Client: The target is the bacterial large ribosomal subunit protein bL17: MRHRVKKVKLSRHAEHRNMLIRNLVTALLKHERITTTEAKAKAMRPWVDKVINWAKKGDLSSKRRVFAYLTEKQVAYKIIKEAPERYADRSSGFTRMYRLGPRRGDNAEMALIELVDAKVEAQEEA

The starting design is a 65-residue minibinder: QSPPEIVFDILMEDAEKYREQFEYLLKPGNEEGVDLFKFFLEVQFGISEQQAQETVDMVFKRYGQ

Modelled complex:
Amino acid sequence: MRHRVKKVKLSRHAEHRNMLIRNLVTALLKHERITTTEAKAKAMRPWVDKVINWAKKGDLSSKRRVFAYLTEKQVAYKIIKEAPERYADRSSGFTRMYRLGPRRGDNAEMALIELVDAKVEAQEEA
Amino acid sequence: QSPPEIVFDILMEDAEKYREQFEYLLKPGNEEGVDLFKFFLEVQFGISEQQAQETVDMVFKRYGQ
Repeated sequence: MRHRVKKVKLSRHAEHRNMLIRNLVTALLKHERITTTEAKAKAMRPWVDKVINWAKKGDLSSKRRVFAYLTEKQVAYKIIKEAPERYADRSSGFTRMYRLGPRRGDNAEMALIELVDAKVEAQEEA
Repeated sequence: QSPPEIVFDILMEDAEKYREQFEYLLKPGNEEGVDLFKFFLEVQFGISEQQAQETVDMVFKRYGQ
């Protein structure tokens, strides 16, 4: 019983945190680049690696895991279809992170996180 | 209106959104593409495997397969 109350409270926070991380991973796979806090970017990176590796494997149980984890099922479809060819030559390190420094207002440390093969949009210069 | 008919109407109402999924589904002999699309339908719309197959059959019929 020791720490049971603390474990229950941490479990509710973990459920909220788990849903937040799932939404961030889904957003990253959808848009290929996102800005978030550094803490959230660090927390989501191992999950991005897991999801991409499940999508690469492509057996029934792995497909189920991808569809269960991502909050938009069309994004799950996309990564399962693309990952075997898109990431054929690597087994980890599917994300790149850049520290952006403190945000105005609350000084939250911000980061840009992207897929390692995300296309960089060219801006036309005058 | 049956669940496959409802799902088919949803897909056709927003066909451009699903265009790449249809293209992959419709590749000749692409059994993996069929299976992936059926699984997507089951999860996205809460329908059975049989209902997902019926929906796929409607997409094939619509595109001359």

How does it sit on the target?

Consultant: Its second and third helices lie against a helical patch. From helix 2, binder K17, Y18 and Q21 gather around target Q74, with Q21 also touching target Y77, and binder Y24 rests on target K81. From helix 3, binder L36, F39, F40 and V43 surround target F67 and reach its neighbours. All structures and binding effects here are computed estimates and would need confirming by experiment.

Client: Is Y to G at binder position 24 harmful or helpful?

Consultant: Harmful, according to the prediction. The tyrosine lies against target K81, and glycine leaves no side chain to do that. It may also loosen helix 2, though the variant has no reliable pose to check. The starting design remains the parent, meaning the best so far, on which the next substitution is made.

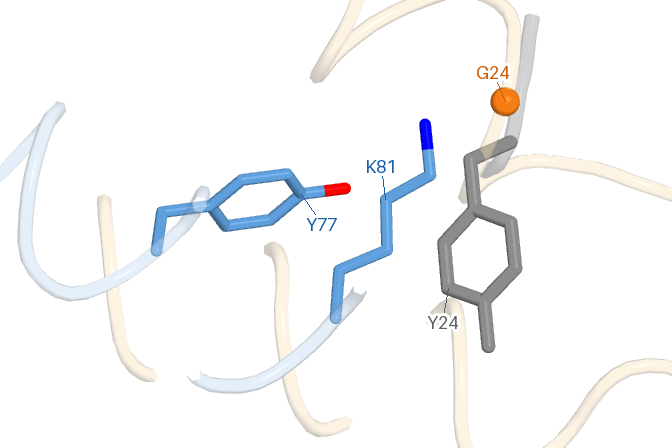
Y to G at position 24, overlaid on the parent's pose, with the old side chain in gray, the new residue in orange and target Y77 and K81 in blue. Only one of the repeated predictions is pictured each time, with dashes for its possible hydrogen bonds; the text follows the consensus of the predictions, so the two can differ.

Client: F to L at position 39: good idea or bad idea for binding?

Consultant: Good idea; predicted affinity rises sharply. On helix 3, the phenylalanine contacts target K63, R64 and F67. Leucine keeps K63 and F67 and gives up R64, so the benefit may come from a smaller hydrophobic side chain fitting more comfortably. This design becomes the parent.

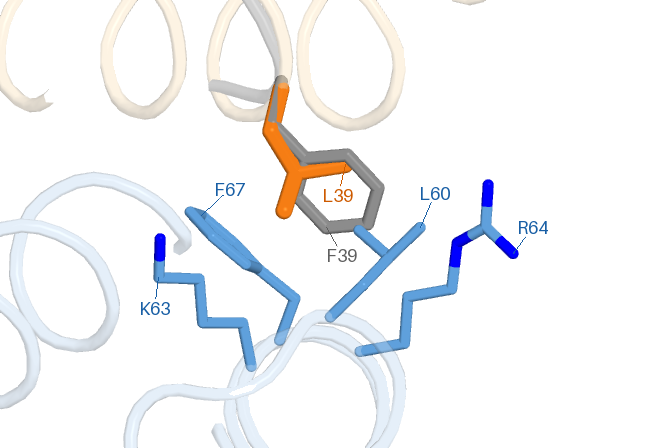
F to L at position 39, with target L60, K63, R64 and F67.

Client: Does the variant with Y to F at position 24 lose affinity for the target?

Consultant: Yes, a great deal of predicted affinity is lost. Phenylalanine keeps a ring that could meet target K81 and lacks only the hydroxyl, yet no dependable pose emerges. The parent shows no hydrogen bond from that hydroxyl to the target, so the contacts don't explain the loss.

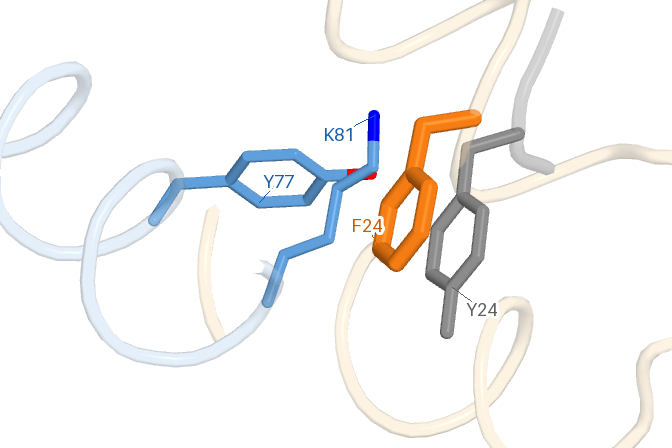
Y to F at position 24, overlaid on the parent's pose beside target Y77 and K81.

Client: Is Y to D at position 24 a gain-of-affinity substitution?

Consultant: No, it greatly reduces computed affinity. Aspartate could in principle pair with target K81, but this design cannot be placed with confidence. A short, charged group seems a poor replacement for tyrosine's broad contact with the lysine.

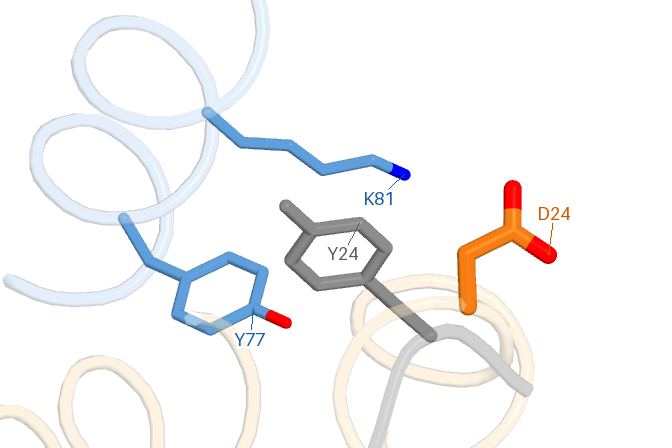
Y to D at position 24, superimposed on the parent's pose near target Y77 and K81.

Client: With L39 in the binder, is Y to G at position 24 expected to keep, gain or lose binding?

Consultant: It is expected to lose binding, and heavily. The side chain that meets target K81 is gone again, and the placement is again uncertain. Leucine at 39 apparently does not make the tyrosine dispensable.

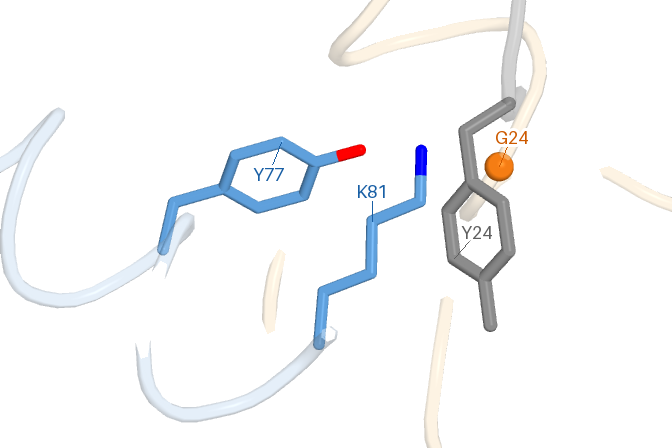
Y to G at position 24, with target Y77 and K81.

Client: Up, down, or flat: binding after E to I at position 32?

Consultant: Far down, in the prediction. In the parent, this helix 3 glutamate forms a salt bridge with target K63. Isoleucine has no charge to offer the lysine, which is a plausible cause, although there is no trustworthy pose to confirm it.

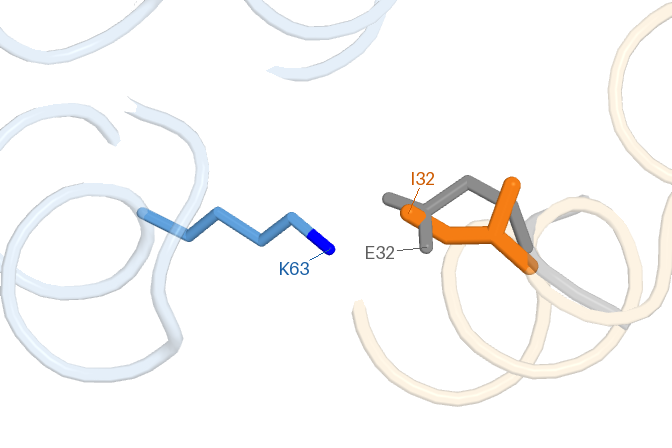
E to I at position 32, overlaid on the parent's pose beside target K63.

Client: Is L to M at position 39 harmful or helpful?

Consultant: Very harmful, as modelled. Leucine sits against target K63 and F67, while methionine's contacts remain unresolved. Both are hydrophobic, so shape may matter: methionine is longer, unbranched and more flexible. Leucine stays.

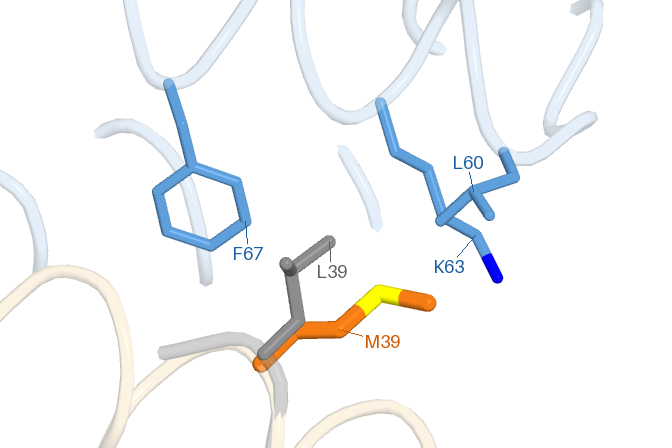
L to M at position 39, placed on the parent's pose with target L60, K63 and F67.

Client: F to V at position 40: good idea or bad idea?

Consultant: Bad idea; predicted binding drops steeply. This helix 3 ring lies in the middle of the interface, touching target F67, K73, Q74 and Y77. The valine design has no convincing pose, and so short a side chain probably cannot span those residues.

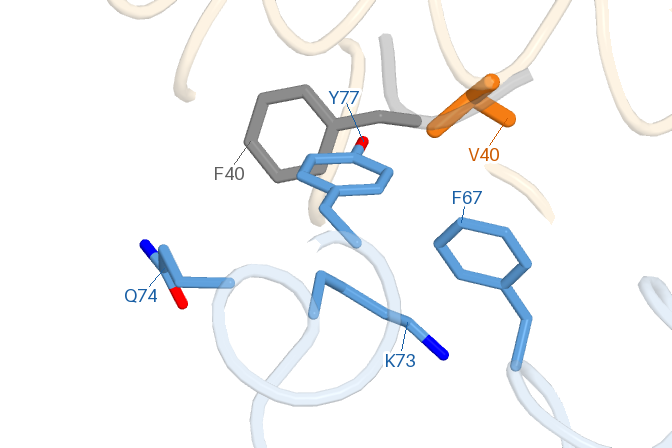
F to V at position 40, with target F67, K73, Q74 and Y77.

Client: Does K to E at position 17 cost affinity?

Consultant: Yes, the computed loss is large. Binder K17 leans on target Q74 and shares a backbone hydrogen bond with it, whereas the glutamate design has no settled placement. Reversing the charge need not break a backbone bond, so the contacts leave the cause unclear.

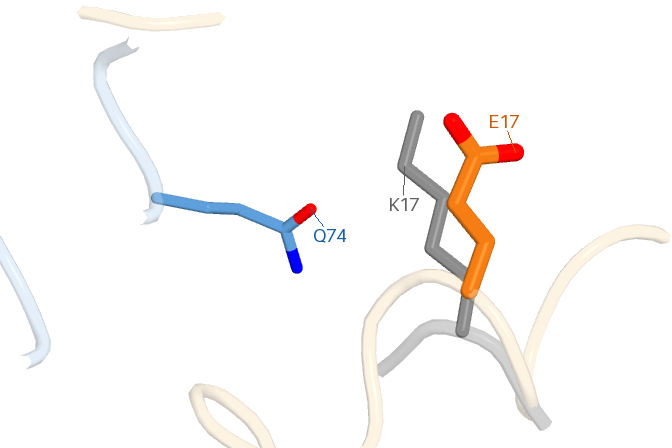
K to E at position 17, overlaid on the parent's pose beside target Q74.

Client: Is F to D at position 37 a gain-of-affinity substitution?

Consultant: No, predicted affinity falls a long way. Binder F37 only grazes target Y77, which hardly accounts for that, and the variant gives no reliable pose. The ring may help hold the binder's own helices together, a job that a charged aspartate would do badly.

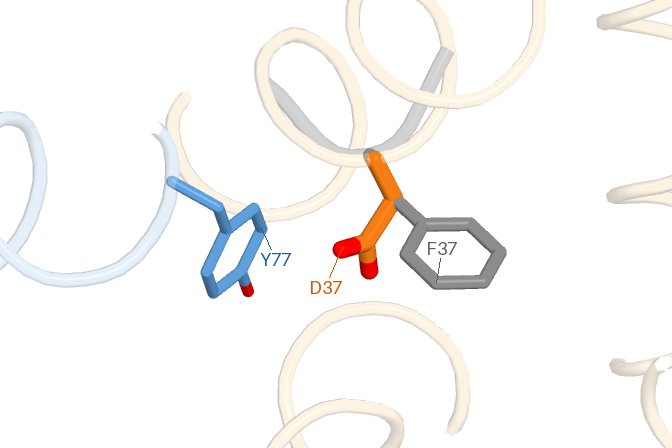
F to D at position 37, superimposed on the parent's pose near target Y77.

Client: Should I expect Y to L at position 24 to keep, gain or lose binding?

Consultant: Expect it to lose a lot. Leucine could in principle cover the hydrocarbon part of target K81, as tyrosine does, but no clear binding arrangement is predicted. Taken with phenylalanine, this suggests that hydrophobicity alone is not enough here.

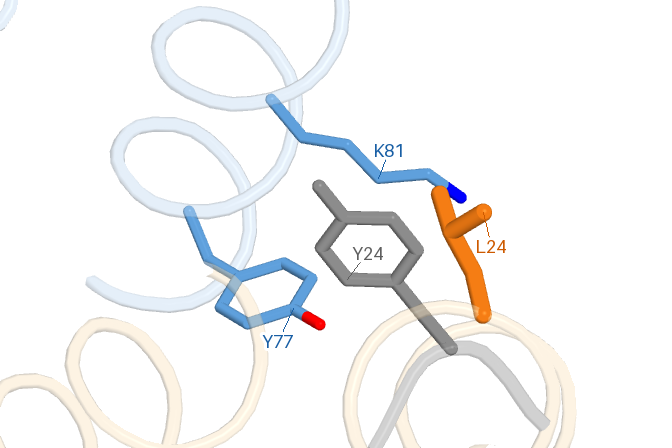
Y to L at position 24, placed on the parent's pose with target Y77 and K81.

Client: Up, down, or flat after K to S at position 17?

Consultant: Predicted binding is sharply down, and the pose becomes uncertain. Serine offers less surface than lysine to target Q74 and is less favorable in a helix, but neither is established as the cause.

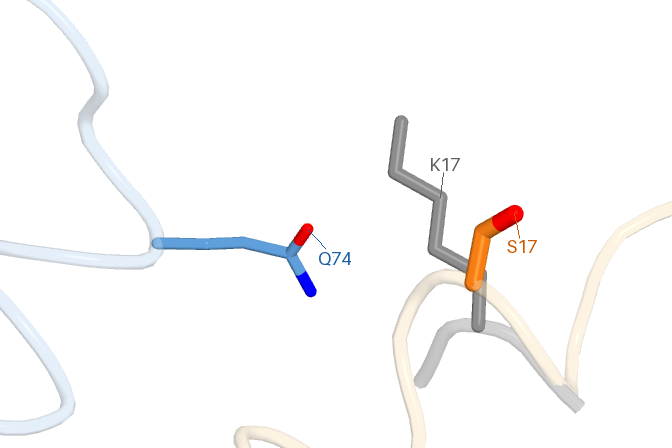
K to S at position 17, overlaid on the parent's pose beside target Q74.

Client: Is V to E at position 43 harmful or helpful?

Consultant: Strongly harmful, by the prediction. Glutamate still touches target F67 and K73, as valine does, but the binder shifts and no salt bridge to K73 appears. A longer, charged side chain is probably hard to accommodate beside the F67 ring.

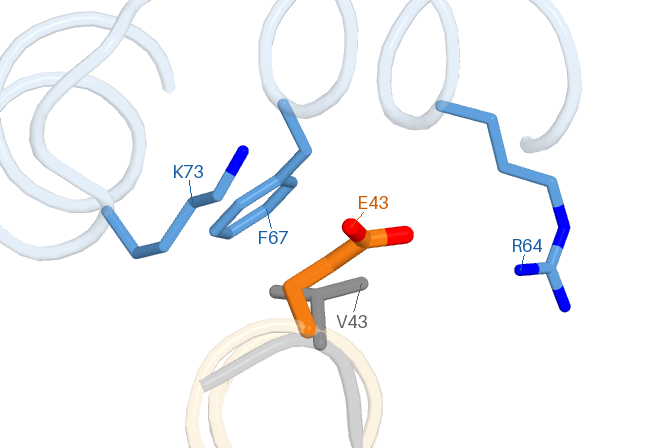
V to E at position 43, with target R64, F67 and K73.

Client: And V to A at position 43: good idea or bad idea?

Consultant: Good idea; modelled affinity rises. Alanine retains valine's contacts with target F67 and K73, and binder L39 now reaches target L60 as well. The smaller side chain may let helix 3 settle more snugly, and alanine also favors a helix more than valine does. This design, carrying L39 and A43, becomes the parent.

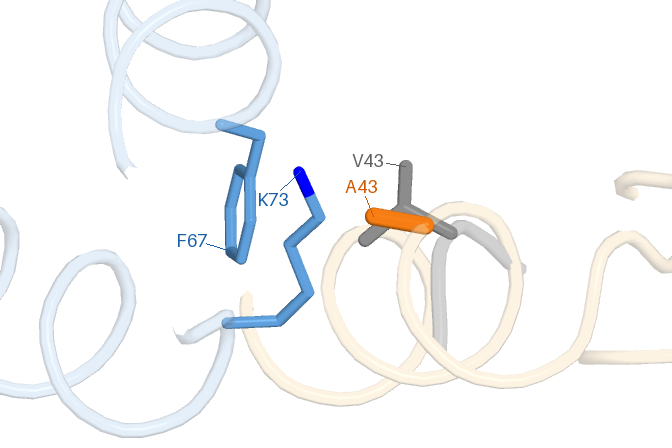
V to A at position 43, with target F67 and K73.

Client: Does the variant with L to A at position 36 lose affinity?

Consultant: Yes, it is predicted to lose a great deal. This helix 3 leucine nestles among target F67, Y77, I80 and K81. Alanine's methyl group would probably leave that largely hydrophobic hollow unfilled, though the variant cannot be positioned reliably.

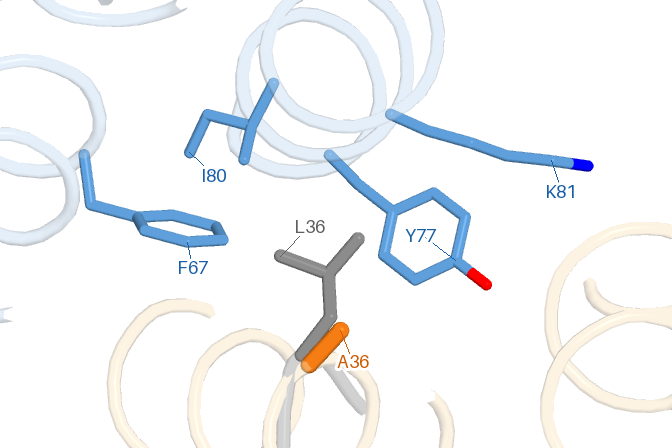
L to A at position 36, overlaid on the parent's pose with target F67, Y77, I80 and K81.

Client: Is L to W at position 39 a gain-of-affinity substitution?

Consultant: No, it severely reduces predicted affinity. Leucine fits against target L60, K63 and F67, while tryptophan yields no credible pose. Its double ring may be too bulky. With phenylalanine and methionine also faring much worse than leucine, the site seems to prefer a compact, branched shape.

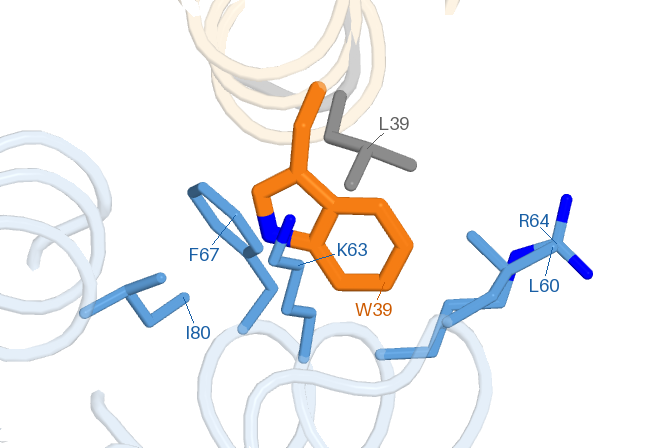
L to W at position 39, placed on the parent's pose with target L60, K63, R64, F67 and I80.

Client: Is K to T at position 17 expected to keep, gain or lose binding?

Consultant: It is expected to keep it at about the same level. Threonine only brushes target Q74, and the backbone hydrogen bond is gone, so that bond seems dispensable in this parent. The contacts don't explain why glutamate and serine fare so differently, and those designs also have V43 where this one has A43. With no clear gain, the parent keeps K17.

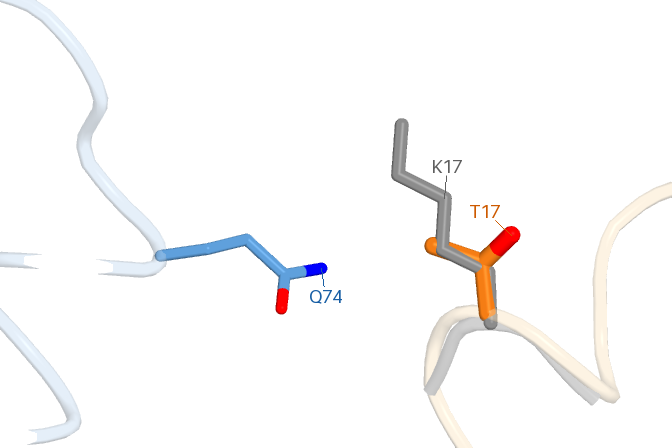
K to T at position 17, with target Q74.

Client: Up, down, or flat: Y to D at position 24, now with A43 in the binder?

Consultant: Down, as computed. Aspartate stays in contact with target K81, adds a salt bridge to it and hydrogen bonds to target Y77, but binder F40 loses its contact with Y77. The new polar bonds apparently do not make up for that and for the missing tyrosine. The setback is milder than on the earlier parent, but Y24 stays.

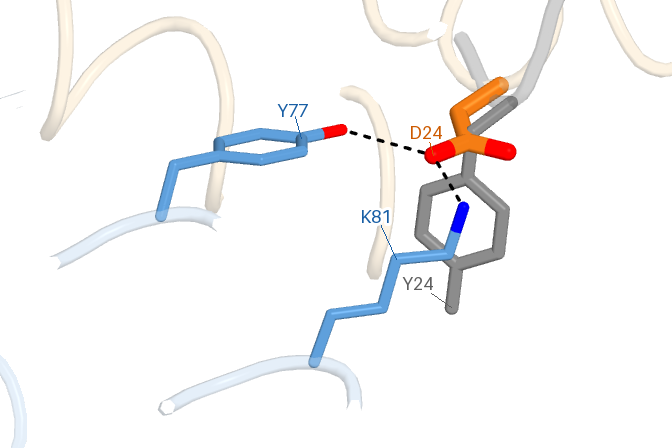
Y to D at position 24, with target Y77 and K81.

Client: Which design ranks highest overall?

Consultant: The one with F to L at position 39 and V to A at position 43: QSPPEIVFDILMEDAEKYREQFEYLLKPGNEEGVDLFKLFLEAQFGISEQQAQETVDMVFKRYGQ

It is predicted to bind far better than the starting design, and its interface is modelled with confidence.

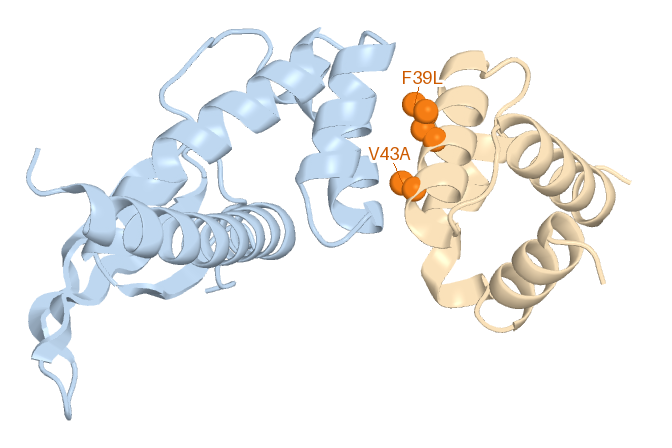
The whole final complex, with the target in pale blue, the binder in pale orange and binder L39 and A43 as orange spheres.

Client: So what does this target want from a binder?

Consultant: The predictions favor a hydrophobic helix face fitted around target F67, with the size of each side chain suited to its place. On the binder, that means leucine at 36, a broad phenylalanine ring at 40, compact leucine at 39 and small alanine at 43. Around this core, they favor glutamate at 32 to pair with target K63, tyrosine at 24 against target K81, and keeping phenylalanine at 37. Binder K17, Y18 and Q21 meet target Q74, and binder Q44 touches target K73, though of these only position 17 is varied, and it tolerates threonine in the best design.

The predictions argue against shrinking binder residues 36 or 40, putting an aromatic ring or methionine at 39, placing an acid at 17, 37 or 43, or using serine at 17 or isoleucine at 32. At 24, glycine, phenylalanine, leucine and aspartate all fall short of tyrosine, even when aspartate adds a salt bridge.